The target was an IPExxxVDY family protein from Marivirga.

Target sequence: MNKQLWQDTFSVDFQLLAISSPLADFQMAWHINEHAKFSLVRAKDHFIELKKGHFLNTSCFQHQTENISIKLLKNKLNESEGPQAFLIPEMKNIDYFLLIQDDTEELEILNVKSTLSKIKNVILVQILDANRLKSVVNLMT

Starting binder sequence: QNLRAKGMTFEEFMEYLIEEAKEEMGDLEDENNKKFIEFLEKAADPKNPEMKKEARKLSNYLVPEYQEVLLSFLQ

The predicted pose of the binder on its target:
């Protein structure tokens, strides 16, 4: 049995931005909408399974049209006990991830990065290769 | 979270939301926090002719329980 079976049904079809900012989740979503003209709205929390039967969650905002799906996910998980858990533990210095699935050519990732970098109190916006993240499966669920 | 939002007036509910948002924001002297507070105040001010439009925008940032309550006031 090879390790490829663990990932056979898994594929990454989104572009990924990492955002470092002290803004609260609702502030981040609001400023992204105002600057990039998206329509992010709060959605059901994003859940991951940390241990079998043990789930943690974090905030999720989503912009959904026929051809475009954008998710804003907070990296710090909602947990009040023990060490802080993260959606992507290998990147603890990142506050938010923006996932963009665009079936059109209307959104260019470099333009999105530039627009978000103009938001005051956004410290850094980085384009990431999601396929290089060890914990990328946590973004998919 | 205020599970007792039932029975609140619009003014009481909006005051509760604003205080809860301020607790989440941290530094209220920050310019981005000030801009967001201005947005909340526009959505809460019944004398603002754009109040309902701003409040509908605000509802999109709220957890579902609070969103339902806010929208019920805008009927």
């Amino acid at each position: 049995m090879n390790k490829q079976l663990w990932q056979d049904t898994f594929s990454v079809d989104f572009q990924l931005l990492a955002i470092s900012s002290p803004l609260a989740d609702f502030q981040m979503a609001w400023h992204i909408n105002e600057h990039a003209k998206f329509s992010l709205v709060r959605a059901k929390d994003h859940f991951i399974e940390l241990k079998k039967g043990h789930f943690l969650n974090t905030s999720c905002f989503q912009h959904q049209t026929e051809n475009i799906s954008i998710k804003l996910l907070k990296n710090k998980l909602n947990e009040s006990e023990g060490p802080q858990a993260f959606l992507i533990p290998e990147m603890k210095n990142i506050d938010y991830f923006l996932l963009i699935q665009d079936d059109t050519e209307e959104l260019e990732i470099l333009n999105v990065k530039s627009t978000l970098s103009k938001i005051k109190n956004v410290i850094l916006v980085q384009i990431l290769d999601a396929n290089r993240l060890k914990s990328v499966v946590n973004l998919m669920t | 979270q205020n599970l007792r939002a039932k029975g609140m007036t619009f003014e009481e509910f909006m005051e509760y939301l604003i205080e809860e948002a301020k607790e989440e924001m941290g530094d209220l002297e920050d310019e981005n926090n000030k801009k967001f507070i201005e947005f909340l105040e526009k959505a809460a001010d019944p004398k603002n002719p754009e109040m309902k439009k701003e409040a509908r925008k605000l509802s999109n940032y709220l957890v579902p329980e609070y969103q339902e309550v806010l929208l019920s006031f805008l009927q």

Every structure and binding outcome here was predicted by computer, and none was measured in an experiment.

Trial 1 introduced F39P in the binder's second helix and Y61W in its third. The starting design had no reliable pose, so neither old residue had a known partner. After these mutations, the binder was predicted to hold the target more loosely. It still found no convincing pose, so contacts could not explain the result, although proline does tend to disrupt helices. The start remained the working design.

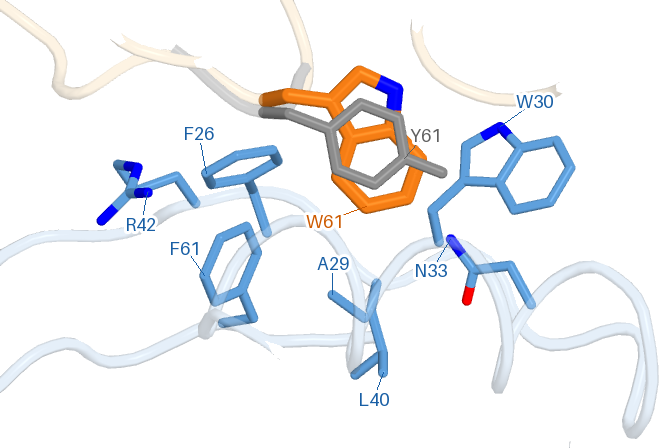
Y61W near target W30, N33 and F61, with the old side chain in gray, the new one in orange and target residues in blue. Dashes in these pictures mark polar contacts in a single prediction; the discussion ignores those that don't recur across predictions.

Trial 2 paired K35E in the second helix with Y66L in the fourth, again with no old contacts to go on. Engineered into the working design, they greatly tightened predicted binding. A clear pose appeared, with binder E35 against target W30 and binder L66 making no lasting contact. Glutamate may have suited that surface better than lysine, or leucine may have helped the binder's fold; the two effects could not be separated. Both mutations were carried forward.

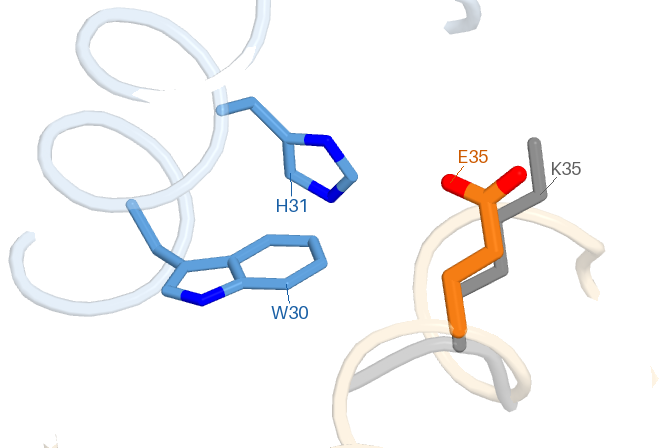
K35E beside target W30 and H31.

Trial 3 was Y61F. Binder Y61 lay against target A29, W30 and F61, hydrogen-bonded to target N33, and made a backbone hydrogen bond to target R42. With Y61F included, the binder was expected to underperform the working design. The ring kept its packing and the backbone bond survived, but the bond to N33 vanished. Binder N32 gained a backbone bond to target H31, apparently too little to compensate. Since only a hydroxyl had been removed, that group probably mattered, and tyrosine stayed.

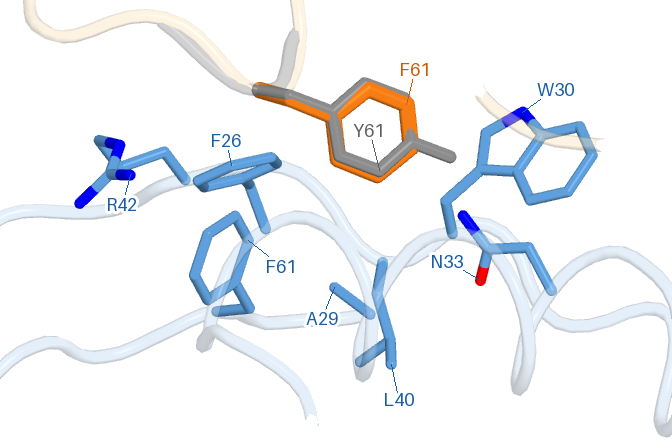
Y61F among target A29, W30, N33, R42 and F61.

Trial 4 combined F39Y and L62Y. Binder F39 rested on target W30, while L62, in the loop after the third helix, only grazed target R42. This variant was predicted to associate with the target far less readily than the working design. It had no dependable pose and was dropped. A hydroxyl may have been unwelcome at the nonpolar W30 contact, or a ring may have crowded the loop.

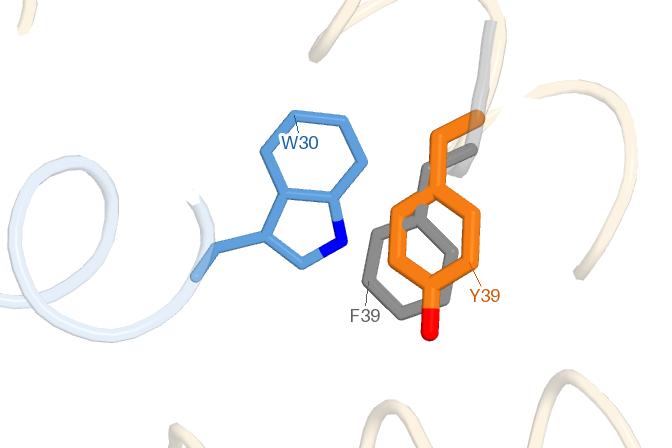
F39Y beside target W30.

Trial 5 made M25F and F36M. Binder M25, in the loop after the first helix, touched target Q27, and binder F36, in the second helix, packed against target F26 and W30. After the exchange, the modelled grip was looser than the working design's. The new phenylalanine reached target F26 as well as Q27, and the methionine kept both aromatic partners, but binder A21 lost touch with F26. Perhaps a flexible chain replaced the ring poorly, or the bulkier loop displaced the first helix. Neither mutation was kept.

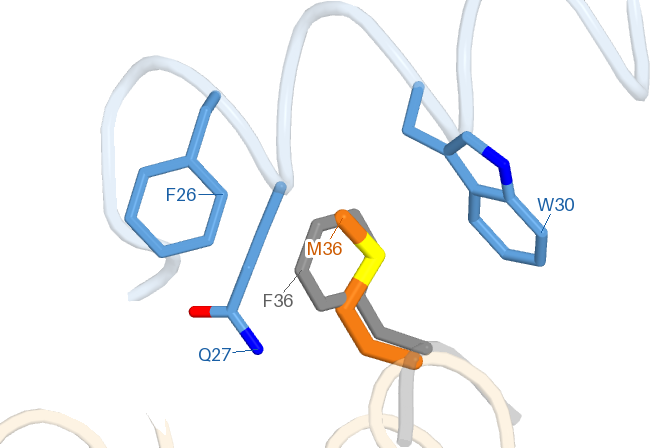
F36M beside target F26, Q27 and W30.

Trial 6 changed neighbors in the third helix, with N60G and Y61K. Binder N60 packed on target V41 and bonded backbone to backbone with target R42, while Y61 made the ring contacts and hydrogen bonds we saw earlier. Together, the mutations sharply loosened predicted binding. No trustworthy pose remained, and the pair was discarded. Glycine may have made the backbone too mobile, and lysine offered a charge where an aromatic ring had fitted.

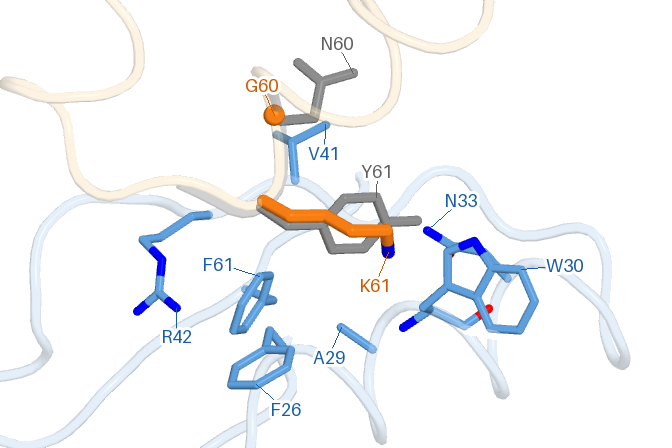
N60G and Y61K, laid onto the earlier design's pose, near target W30, N33, V41 and R42.

Trial 7 brought in D30N and N32Y, around the start of the second helix. Binder D30 hydrogen-bonded to target N121; binder N32 touched target H31 and K120 and bonded to the K120 backbone. Carrying both, the binder was expected to fall short of the working design. Position 30 lost steady contact, and the tyrosine lay on target K120 and N121 without the old hydrogen bond. Binder E31 also lost its packing and salt bridge with K120. These lost polar links were a plausible cause, and the working design stood.

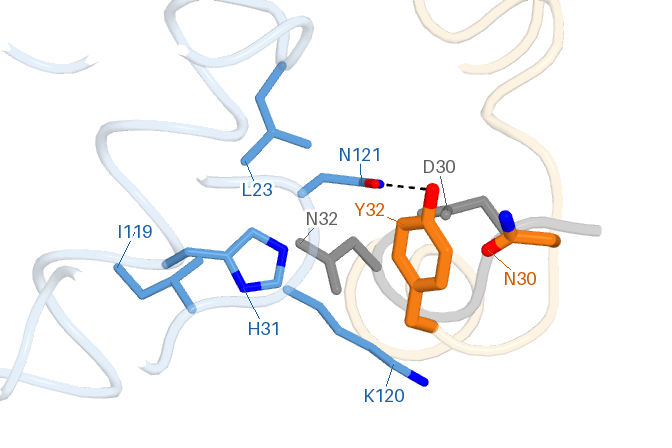
D30N and N32Y near target H31, K120 and N121.

Trial 8 changed that same asparagine alone, with N32W, at its place against target H31 and K120. The variant was predicted to associate less readily than the working design. Tryptophan touched only K120, giving up the H31 contact and the hydrogen bond. As with tyrosine, a large ring seemed a poor fit here, and it was not retained.

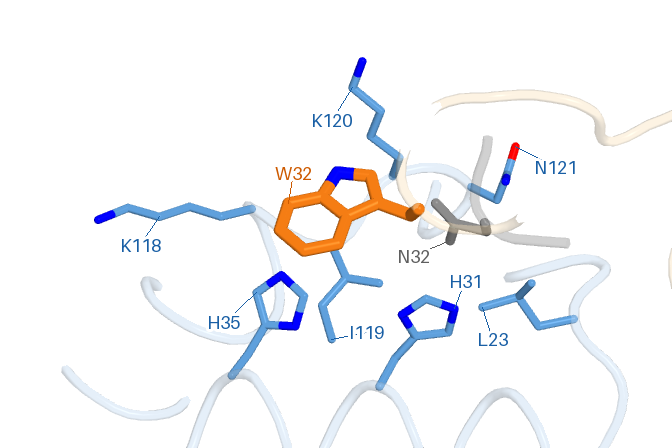
N32W near target L23, H31, K120 and N121.

Trial 9 joined M25Q, at the loop residue touching target Q27, with F39I, at the ring on target W30. After these mutations, the binder was predicted to hold on far more loosely. Its pose became uncertain, and both were dropped. Glutamine was more polar than methionine, and branched isoleucine lacked phenylalanine's flat face, so either could have weakened the packing.

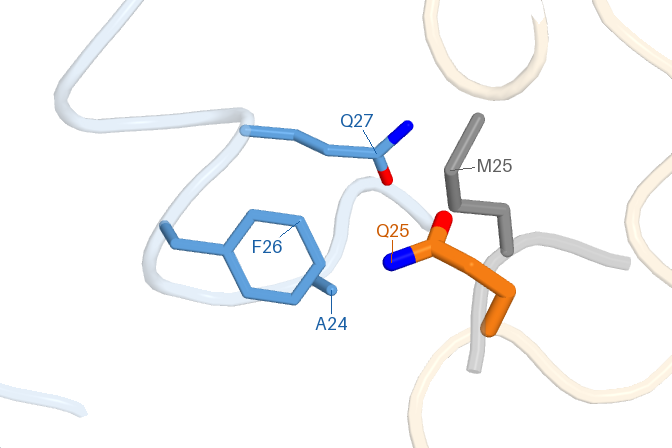
M25Q near target A24, F26 and Q27.

Trial 10 introduced L62R and V63I in the loop after the third helix. Binder L62 brushed target R42, and V63 packed against it. Built into the working design, the pair weakened computed binding. Both new residues only skimmed R42, with the arginine also grazing target F26. Binder Y61 lost its backbone bond to R42, although binder Q67 gained a bond to that residue's backbone and binder N32 one to target N121. A positive charge beside the target's arginine may have unsettled the loop. Neither mutation was adopted.

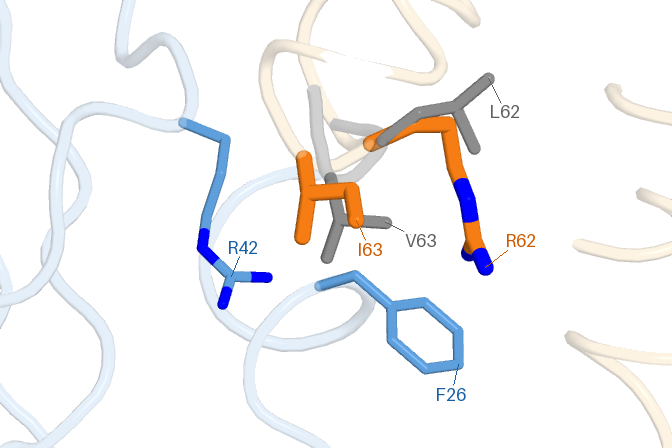
L62R and V63I near target F26 and R42.

Trial 11 was M25E alone, replacing the methionine on target Q27. With it included, the binder was expected to trail the working design. Glutamate scarcely reached Q27, and binder A21 again came away from target F26, though binder N32 gained a backbone bond to target H31. Taken with the phenylalanine and glutamine variants, this suggested that a flexible, nonpolar chain suited the spot. Methionine stayed.

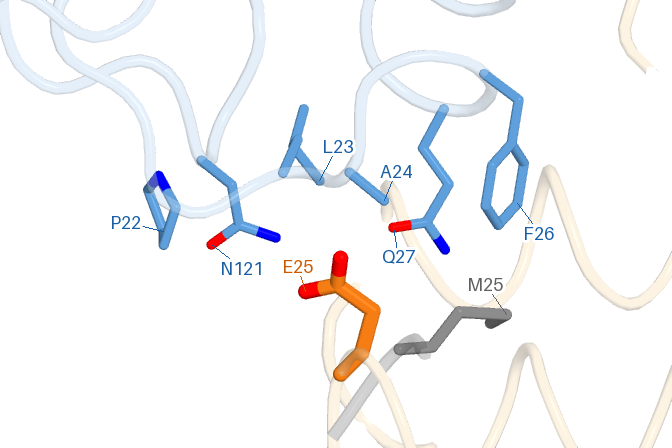
M25E near target A24, F26 and Q27.

Trial 12 combined N32A and V63E. Binder N32 had been touching target H31 and K120 and bonding to the K120 backbone, and V63 had been resting on target R42. The variant was predicted to associate far more readily than the working design. Alanine packed on target K120 and N121 and made a backbone hydrogen bond to H31, while glutamate kept the R42 packing and added a salt bridge. A small, helix-friendly residue and a complementary charge were both plausible gains, but neither was tested alone. Both entered the working design.

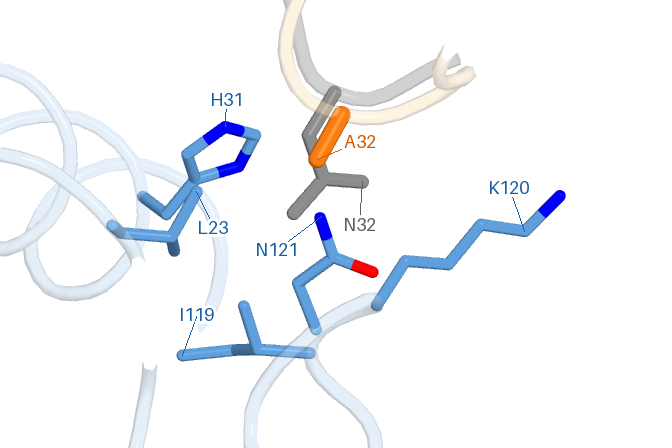
N32A near target H31, K120 and N121.

Trial 13 was K57R, at a third-helix lysine with no stable target contact. After this mutation, the binder was predicted to hold on about as tightly as the working design. Arginine did form a salt bridge with target E34, but such a pair, if exposed to water, may barely repay the cost of fixing a long side chain in place. Lysine was retained.

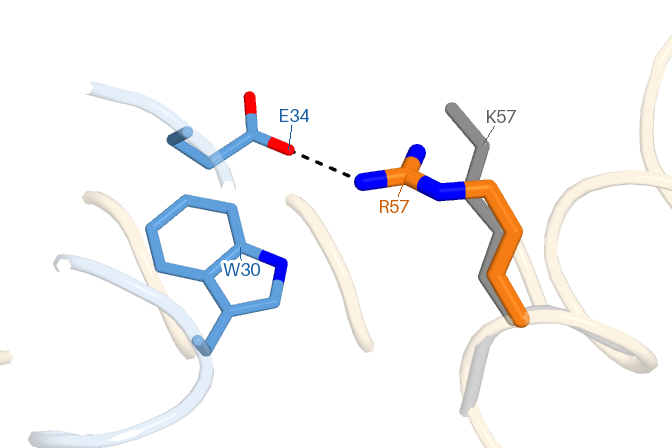
K57R near target W30 and E34.

Trial 14 made N33S in the second helix, where the binder's asparagine hydrogen-bonded to target Q27. This mutation tightened predicted binding. Serine kept the bond, and neighboring binder A32 traded its contact with target N121 for packing on target L23 and H31. The shorter side chain may have let the helix settle more snugly, even though binder E24 now lay near the like-charged target D25. N33S was carried forward.

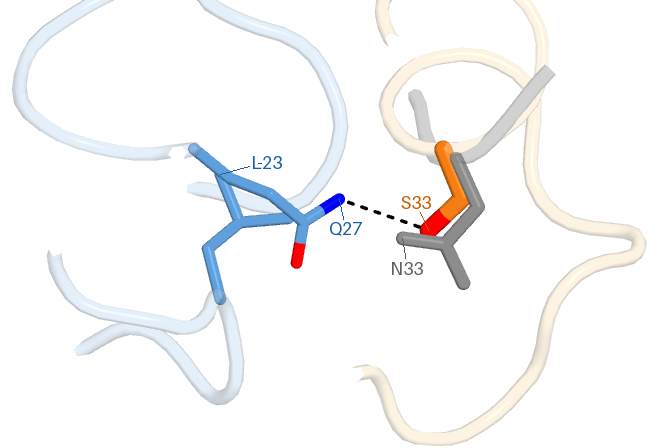
N33S near target L23 and Q27.

Trial 15 paired G26K, in the loop after the first helix, with K57R. Neither old residue had a steady partner on the target. With both included, the binder was expected to track the working design closely. The new lysine touched target P22 and the arginine again bridged to target E34. These seemed to be peripheral contacts of little net value, and neither mutation was kept.

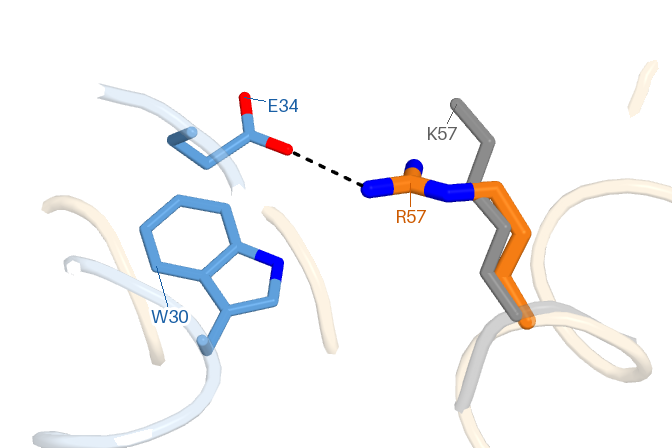
K57R, here in the variant with G26K, near target W30 and E34.

Trial 16 introduced F39M and L62F, where the binder's ring packed on target W30 and its leucine just reached target R42. The variant was predicted to associate far less readily than the working design. Methionine still touched W30 and the new phenylalanine only grazed R42, but binder A32 lost target L23 and K120, and binder E35 lost target H31. Either mutation might have shifted how the second helix sat, and both were dropped.

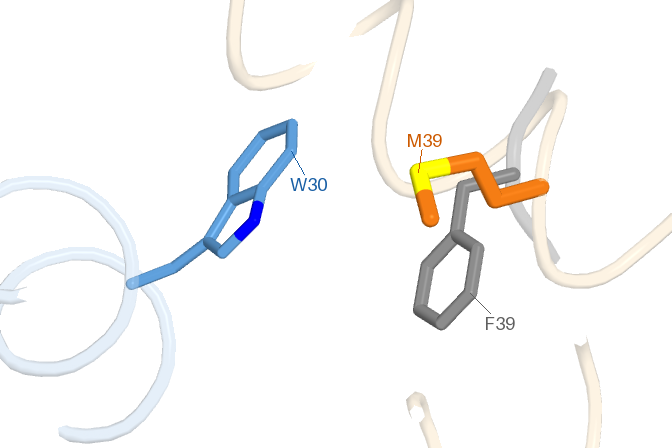
F39M beside target W30, with the old binder laid onto the new pose.

Trial 17 combined L28P and F36Y. Binder L28 was a loop residue without lasting target contact, and F36 now packed on target F26, Q27 and W30. After these mutations, the modelled grip was about as tight as the working design's. Proline made no steady contact, and tyrosine kept the same partners, suggesting that the site tolerated a hydroxyl on the ring. Binder A32 swapped target L23 for N121, binder L62 gained a backbone bond to target R42, and binder M25 lost target F26. The shifts seemed to cancel, and the working design stood.

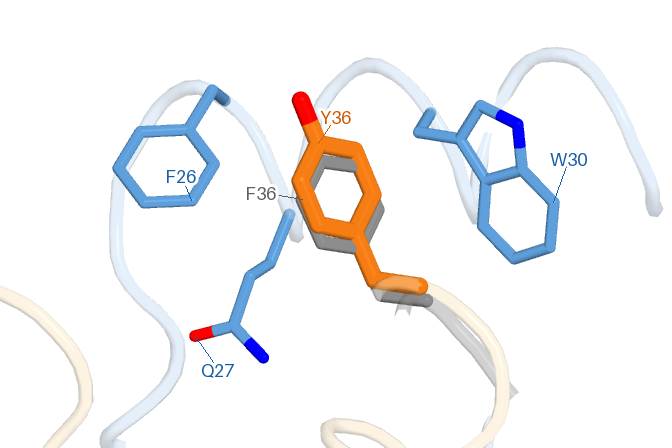
F36Y beside target F26, Q27 and W30.

The best design overall came from trial 14 and carried N32A, N33S, K35E, V63E and Y66L. It had a confidently modelled interface and was predicted to bind far better than the start.

Final binder sequence: QNLRAKGMTFEEFMEYLIEEAKEEMGDLEDEASKEFIEFLEKAADPKNPEMKKEARKLSNYLEPELQEVLLSFLQ

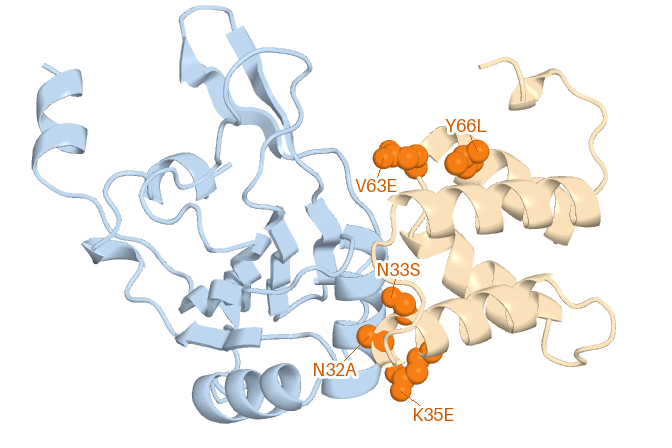
The whole final complex, with the target in pale blue, the binder in pale orange and side chains that differ from the start as orange spheres.

So what did this target want? The predictions favored covering its helical face around F26, Q27 and W30 with aromatic and nonpolar side chains: binder M25, phenylalanine or tyrosine at 36, and F39, with A21 and E35 packing alongside. They favored tyrosine at binder position 61, its ring against target A29, W30 and F61 and its hydroxyl available to target N33. Beside it, binder N60 paired with the backbone of target R42, and an acidic residue at 63 met that arginine's charge. At the start of the second helix, they favored small residues: alanine at 32, near target L23, H31 and K120, and serine at 33, bonding to target Q27.

The predictions argued against large rings at binder position 32, a charge at 25, and removing the hydroxyl at 61. Every variant that replaced binder F39 or L62 also fared worse, though always with a second mutation present. Extra contacts with target E34 and P22 brought no predicted gain, so the advantage appeared to lie in a close fit on the central aromatic patch, supported by well-placed polar partners.